Scientist: The target is malate dehydrogenase from unclassified Sulfurimonas: MAAKKPIIDFSNKSISYKEKNCVHQVLRLHPQQMTVDINILENGVKKGILKLPFAHLPKEIKKLVKPN
The starting nanobody, numbered sequentially along its chain, is: QVQLVESGGGLVQAGGSLRLSCAASGRTISTYAMAWFRQAPGKEREFVAAVSWIGLTDYADSVKGRFTISRDNAKNTVFLQMNSLKPEDTAVYYCAASRKDGYSDYEGLYDYWGQGTQVTVSS

A model of the two together, with the target as the first chain:
């Protein structure tokens, strides 16, 4: 089997953005699928996980998360 | 603008199976994330399963290995195959859809909801 691209952990990098009263904290990038896991917080309280295509991140966030 | 109608619920004995359907109308679901949630009497609504528009899935720990979410974009329908049912699975099951990209176990990200279908699992 060809080697799979490793998951990149951003959970300790404080990469976040706001959307409609919720903070979206980037947790990790899955380079094989080009998706990211995002922690959703409202007023500091974890509400859930959003799984999102990398391409749909805000432009400034994509620069910080890019796998290169 | 998306209407969701659940069906396939009913009464079943523990250990049995049911297949829920969620028929969508108004728009094709091919670019929507879809999910099932459930609510038992006196409890908060909880996440069951989700499927992204490209077919990636996620499940609550309590149903992993027993339930399977799937979508049939040609029929504009989402399914929940429920096997090895337990009395604890008794609830009203809701289909939900999100126009936002991605998919989530947070109910607040879903824009459209069905009216629900009752599943009752007897011991």
């Amino acid at each position: 089997m060809a080697a799979k691209k490793p998951i990149i952990d951003f959970s300790n990098k404080s990469i976040s953005y706001k959307e409609k009263n919720c903070v979206h904290q980037v947790l990790r990038l899955h380079p094989q699928q080009m998706t990211v896991d995002i922690n959703i917080l409202e007023n500091g309280v974890k509400k859930g996980i959003l799984k999102l295509p990398f391409a749909h991140l805000p432009k400034e966030i994509k620069k910080l998360v890019k796998p290169n | 603008q998306v209407q969701l109608v659940e069906s396939g619920g009913g009464l079943v004995q523990a250990g049995g199976s049911l297949r829920l359907s969620c028929a969508a109308s108004g728009r094709t679901i091919s670019t929507y994330a879809m999910a099932w949630f459930r609510q038992a009497p006196g409890k908060e609504r909880e996440f069951v399963a989700a499927v992204s528009w490209i077919g990636l899935t996620d499940y609550a720990d309590s149903v992993k290995g027993r339930f399977t979410i799937s979508r049939d974009n040609a029929k504009n329908t989402v399914f929940l195959q429920m096997n090895s049912l337990k009395p604890e699975d008794t609830a009203v099951y809701y289909c939900a859809a999100s126009r936002k990209d991605g998919y989530s176990d947070y109910e607040g990200l879903y824009d459209y909801w069905g009216q629900g279908t009752q599943v009752t699992v007897s011991s």
All structures and binding effects here are computed rather than measured.

Is binding predicted to be preserved in the nanobody's Leu109Arg variant?

Colleague: Preserved and improved, so Arg109 is carried forward. Like leucine, this CDR3 arginine rests against target Leu50, probably through its long hydrocarbon stem. Elsewhere, binder Trp53 meets target Pro53, and binder Lys100 approaches the like-charged target Lys20. These contacts don't clearly explain the gain.

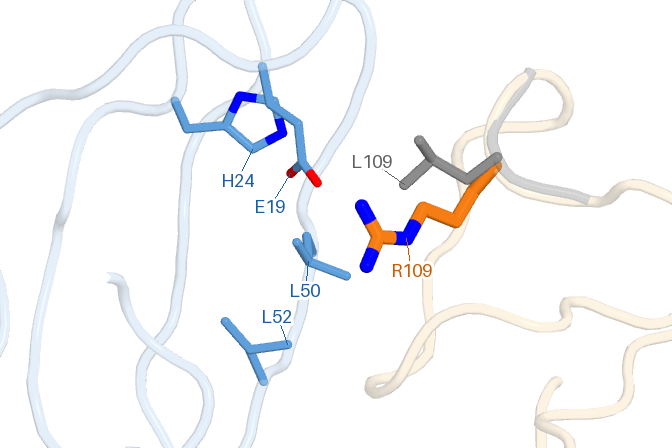
Leu109Arg, with the old side chain gray, the new one orange, and target Glu19, His24, Leu50 and Leu52 blue. These views use one predicted model apiece and draw its polar contacts as dashes; the text goes by what most predictions agree on, which may be fewer bonds.

Scientist: Is Asp105Ser predicted to improve on the best design so far?

Colleague: No, it's a large step backward. Asp105 in CDR3 hydrogen-bonds to the backbone of target Ile49 through both its backbone and its side chain. With serine, no reliable binding pose emerges, perhaps because the shorter side chain cannot secure that strand.

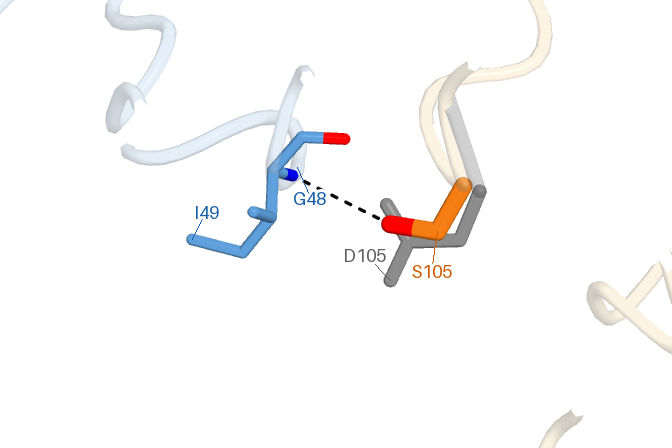
Asp105Ser beside target Gly48 and Ile49.

Scientist: Do Asp58Lys and Arg109Thr together give stronger or weaker predicted binding?

Colleague: Far weaker, with no dependable pose. Asp58 in CDR2 forms a salt bridge with target Lys51, which lysine would be expected to repel. Threonine may also fail to reach target Leu50 as Arg109 does. Either mutation could be responsible.

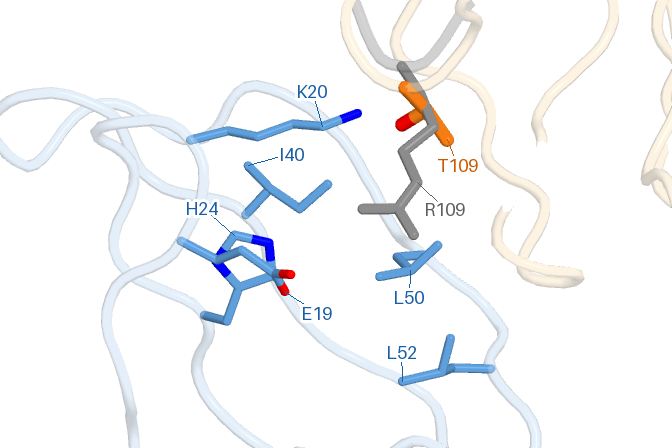
Arg109Thr with target Glu19, Lys20, His24, Ile40, Leu50 and Leu52.

Scientist: What's the predicted effect of Tyr103Phe with Tyr106Pro?

Colleague: Strongly negative, leaving the complex uncertain. In CDR3, Tyr103 lies against target Lys51 and pairs with its backbone, while Tyr106 covers target Ile40 and Lys47. Phenylalanine drops only a hydroxyl, whereas proline removes an aromatic ring and constrains the loop. I suspect the proline, but neither mutation is tested alone.

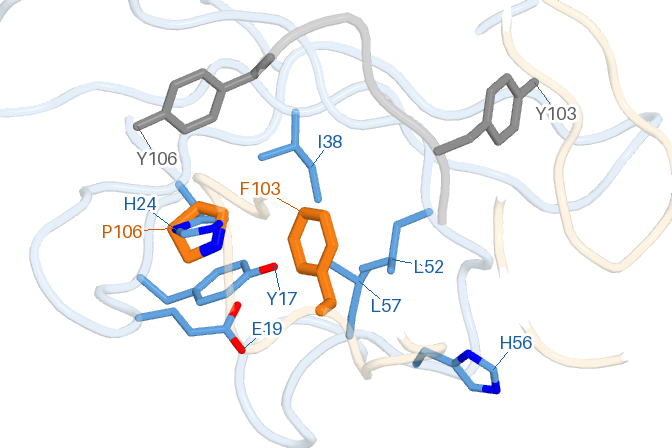
Tyr103Phe and Tyr106Pro overlaid on the earlier pose, with target residues including Tyr17, His24 and Leu52.

Scientist: Does modelled binding survive Gly102Pro?

Colleague: No, it's sharply reduced, and the nanobody has no clear placement. This CDR3 glycine only grazes the target from Leu50 to Pro53. It may allow a close approach or a backbone shape that proline cannot.

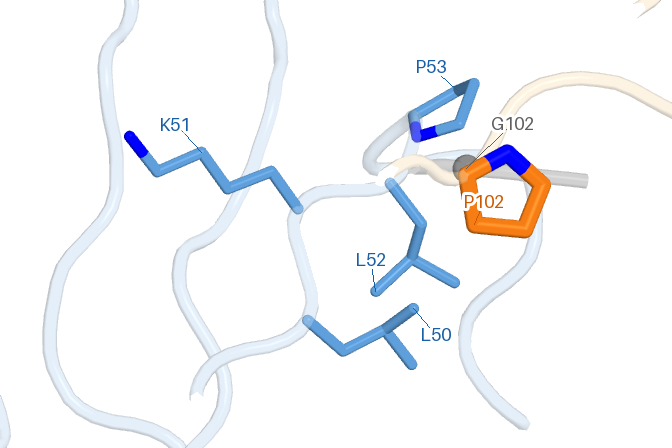
Gly102Pro alongside target Leu50, Lys51, Leu52 and Pro53.

Scientist: Is Asp58Asn with Tyr103Arg expected to be an improvement?

Colleague: No, a major setback, without a credible pose. Asparagine removes the charge that pairs with target Lys51, and arginine replaces the ring against that lysine with a positive charge. Both plausibly hurt.

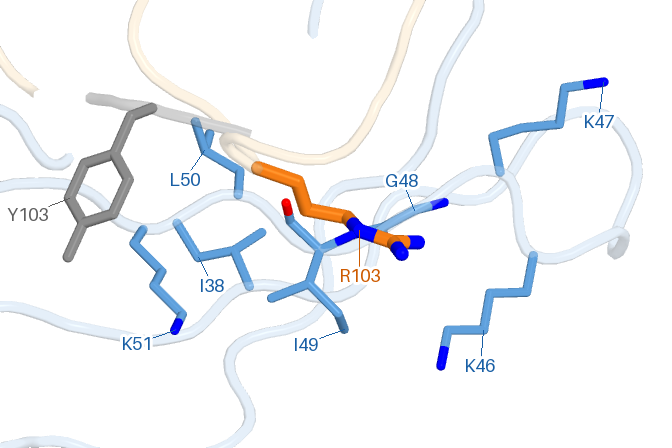
Tyr103Arg overlaid on the earlier pose, with target Ile38 and Lys46 through Lys51.

Scientist: Is Trp53Ser predicted to bind more strongly or more weakly?

Colleague: Neither, it's about on par, so tryptophan stays. This CDR2 ring leans on target Pro53, while serine makes no lasting contact. Binder Lys100 gains packing with target Glu19, and binder Asp111 a salt bridge with target Lys20, which may compensate.

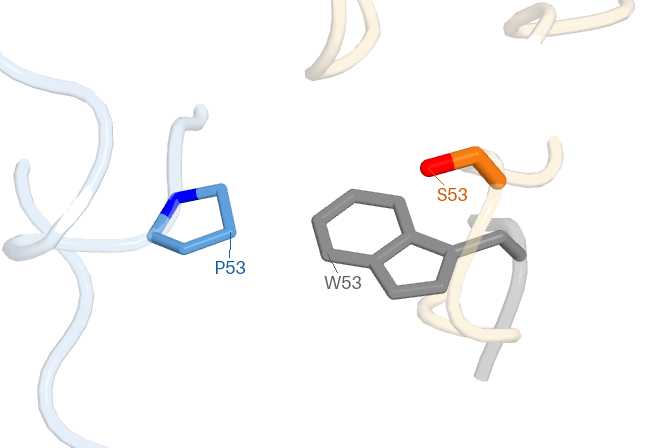
Trp53Ser near target Pro53.

Scientist: What's the computed effect of Tyr103Ile?

Colleague: Positive, and Ile103 joins Arg109 in the best design so far. It keeps the backbone hydrogen bond with target Lys51 but gives up tyrosine's packing there. Binder Leu56 and Asp58 now close against that lysine, suggesting that the smaller side chain makes room. Binder Trp53 leaves target Pro53.

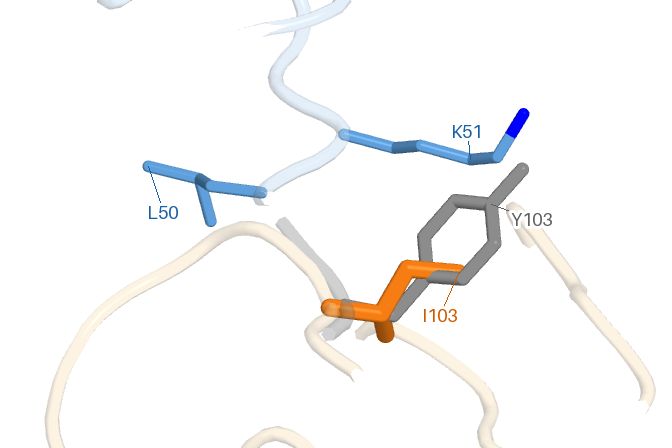
Tyr103Ile beside target Leu50 and Lys51.

Scientist: Is predicted binding preserved with Asp101Val and Ile103Arg?

Colleague: No, it's greatly reduced, and no pose is trustworthy. Asp101 in CDR3 touches and hydrogen-bonds to target His56, a bond valine's side chain cannot make. Arginine again puts positive charge at the position that pairs with target Lys51. Their effects can't be separated.

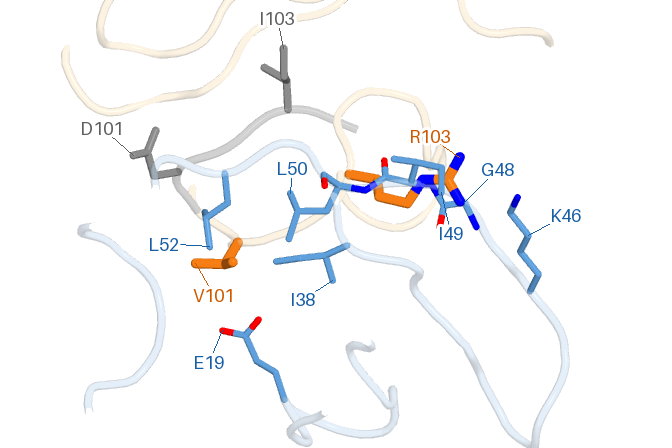
Asp101Val and Ile103Arg overlaid on the earlier pose, with target residues including Glu19, Ile49 and Leu50.

Scientist: Is Ser98Tyr with Ile103Leu predicted to beat the best design so far?

Colleague: Yes, it's an improvement, and both are kept. Ser98 in CDR3 has no stable contact, but tyrosine reaches far enough to hydrogen-bond to target Glu19 and lie against Lys20. Leu103 retains the backbone bond to target Lys51 and adds packing there, as binder Leu56 withdraws. The backbones of binder Gly108 and Arg109 also bond to target Lys20, which no longer sits close to binder Lys100. The credit belongs to the pair.

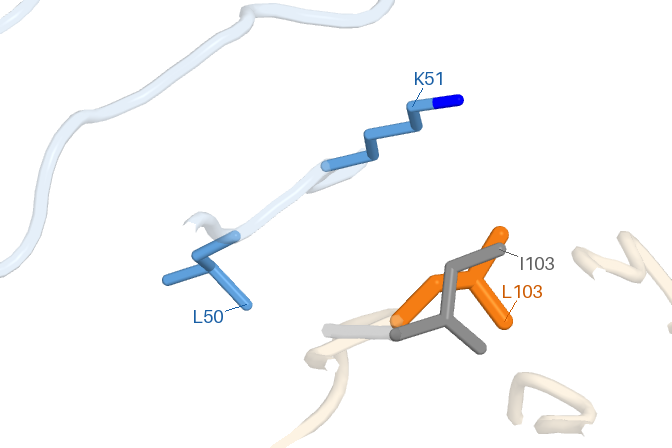
Ile103Leu beside target Leu50 and Lys51.

Scientist: Is Ser104Lys a stronger or weaker binder in the predictions?

Colleague: Much weaker, with no convincing pose. Ser104 in CDR3 hydrogen-bonds to the backbone of target Ile49 and nestles against Leu50. A long, charged lysine probably doesn't fit there.

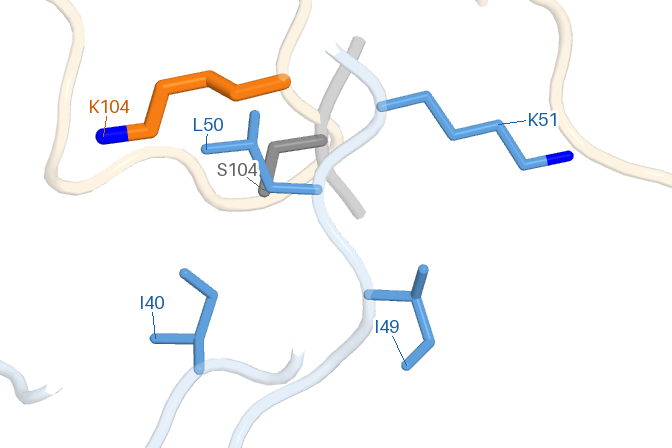
Ser104Lys with target Ile40, Ile49, Leu50 and Lys51.

Scientist: What's the expected effect of Trp53Glu?

Colleague: Negative. Tryptophan now rests on target His56, which glutamate only brushes. Binder Tyr98 loses both its contacts and Lys100 its packing with target Glu19, though binder Arg109 gains a hydrogen bond to target His24. Since serine is tolerated here in an earlier design, the added charge may matter more than the missing ring.

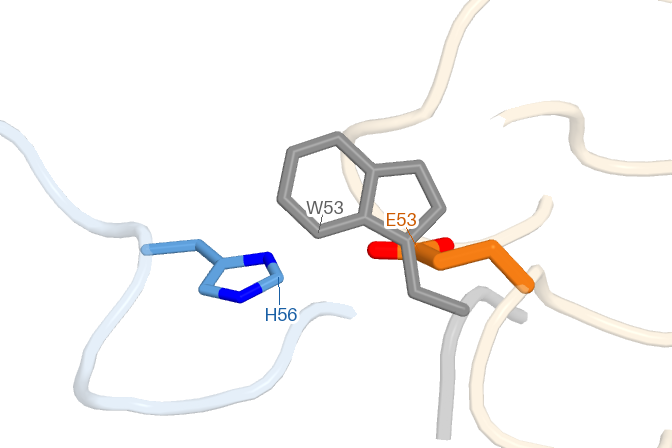
Trp53Glu near target His56.

Scientist: Does predicted binding hold up with Leu103Tyr?

Colleague: No, it falls steeply, although tyrosine is the starting residue and keeps leucine's contacts with target Lys51. Binder Asp58 loses its packing on that lysine, and Tyr98 lets go of target Glu19 and Lys20, while binder Arg109 gains target His24 and Ile40. The ring may shift the loop in a way that doesn't suit Tyr98.

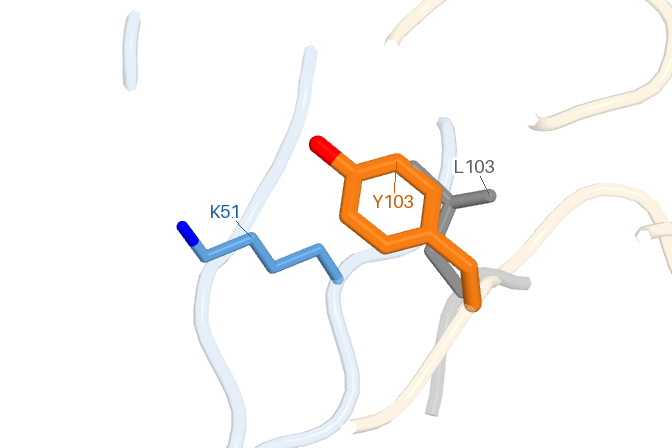
Leu103Tyr beside target Lys51.

Scientist: Is Leu103Trp a predicted improvement?

Colleague: No, a large step backward. It keeps the contacts with target Lys51 but shows the same losses and gains as tyrosine, plus a hydrogen bond from binder Tyr106 to target Glu42. Bulk here again seems to disturb contacts elsewhere.

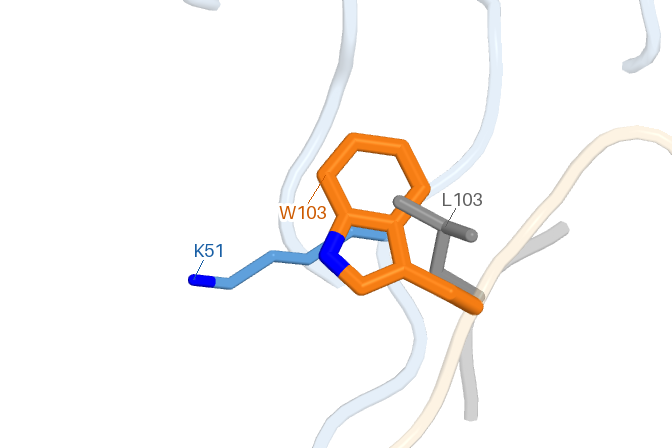
Leu103Trp beside target Lys51.

Scientist: On the present design, is Trp53Ser expected to bind more strongly or more weakly?

Colleague: Neither, it's about level, and tryptophan remains. Serine gives up the contact with target His56, binder Asp101 loses its hydrogen bond there, and binder Asp58 and Lys100 lose some packing. The contacts don't explain why this costs so little.

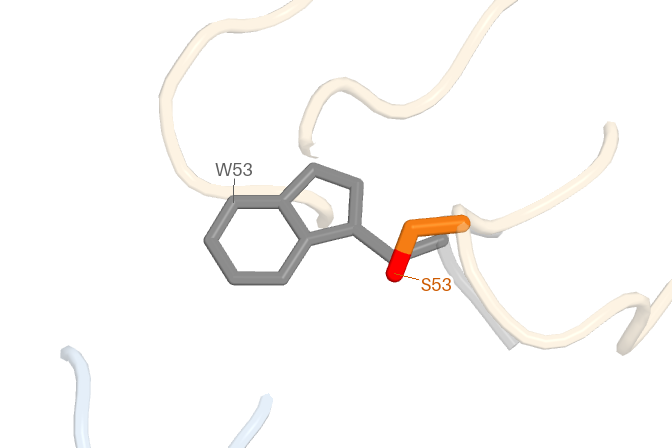
Trp53Ser, with the old binder overlaid on the new pose.

Scientist: What does Ile54Pro do to modelled binding?

Colleague: Neutral, so it isn't adopted. This CDR2 isoleucine only skims target Pro53, and proline makes no persistent contact. Some packing on target Lys51 and Glu19 disappears, but the position appears peripheral.

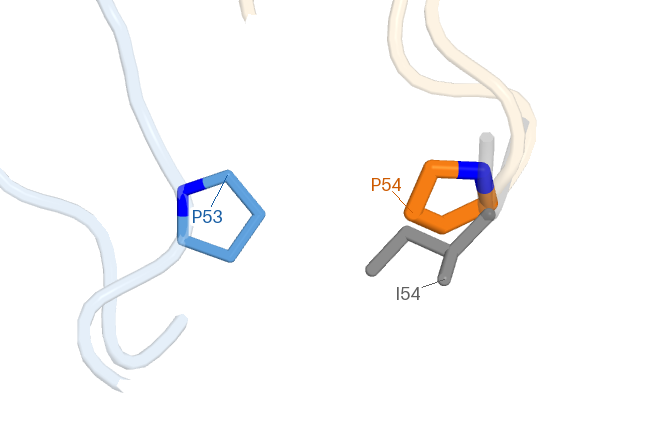
Ile54Pro near target Pro53.

Scientist: Is binding predicted to be preserved with Ser104Asn?

Colleague: No, it's much reduced. Asparagine still meets target Leu50 but loses serine's hydrogen bond to the Ile49 backbone. Binder Gly108 also releases target Lys20, and binder Arg109 leaves Leu50. Together with the lysine variant, this suggests a site sized for a small hydroxyl side chain.

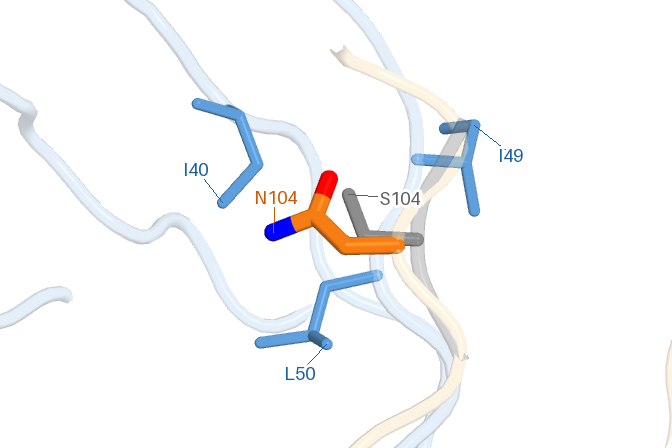
Ser104Asn with target Ile40, Ile49 and Leu50.

Scientist: Is Tyr110Lys predicted to improve on the best design so far?

Colleague: No, it's far worse, with no settled pose. This CDR3 tyrosine has only glancing contact with target Lys20, too little to explain the drop. The ring may support the loop, or the new lysine may repel Lys20.

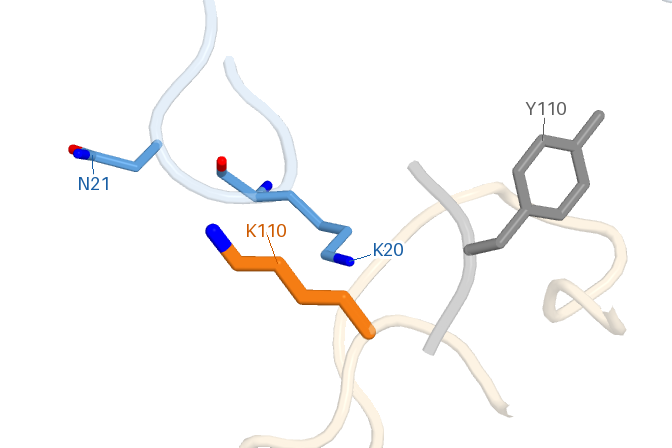
Tyr110Lys overlaid on the earlier pose, with target Lys20 and Asn21.

Scientist: Which design is best overall?

Colleague: The one carrying Ser98Tyr, Tyr103Leu and Leu109Arg. It has a confidently modelled interface and is predicted to bind far better than the start: QVQLVESGGGLVQAGGSLRLSCAASGRTISTYAMAWFRQAPGKEREFVAAVSWIGLTDYADSVKGRFTISRDNAKNTVFLQMNSLKPEDTAVYYCAAYRKDGLSDYEGRYDYWGQGTQVTVSS

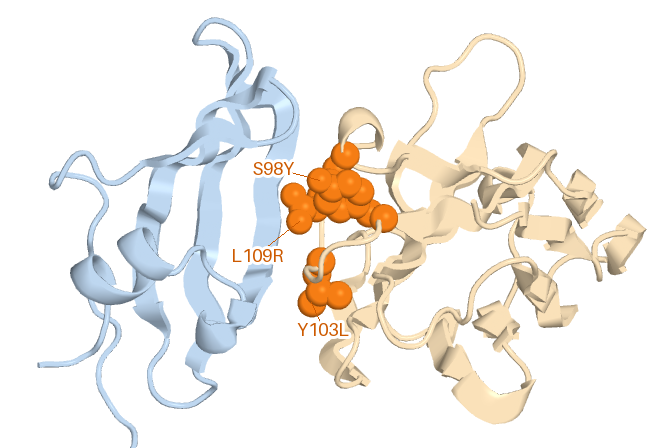
The final complex, with the target pale blue, the binder pale orange and the changed side chains as orange spheres.

Scientist: What does this target want from a binder?

Colleague: The predictions favor a CDR3 that hydrogen-bonds along the target's Ile49 to Lys51 strand. On the binder, that means flexible Gly102, a medium aliphatic residue at 103, small Ser104 and Asp105. Binder Tyr106 and Arg109 cover the hydrophobic target residues Ile40 and Leu50.

They also favor complementary charges around that strand. Binder Asp58 pairs with target Lys51, binder Lys100 and Arg109 with target Glu19, and binder Asp111 with target Lys20. Binder Tyr98 reaches both Glu19 and Lys20, while binder Asp101 meets target His56.

Binder positions 53 and 54 are more forgiving, though glutamate at 53 is disfavored. The predictions argue against proline at 102, large rings at 103, longer side chains at 104, serine at 105 and lysine at 110. Positive charge facing target Lys51 also looks unfavorable, though that inference rests only on paired mutations.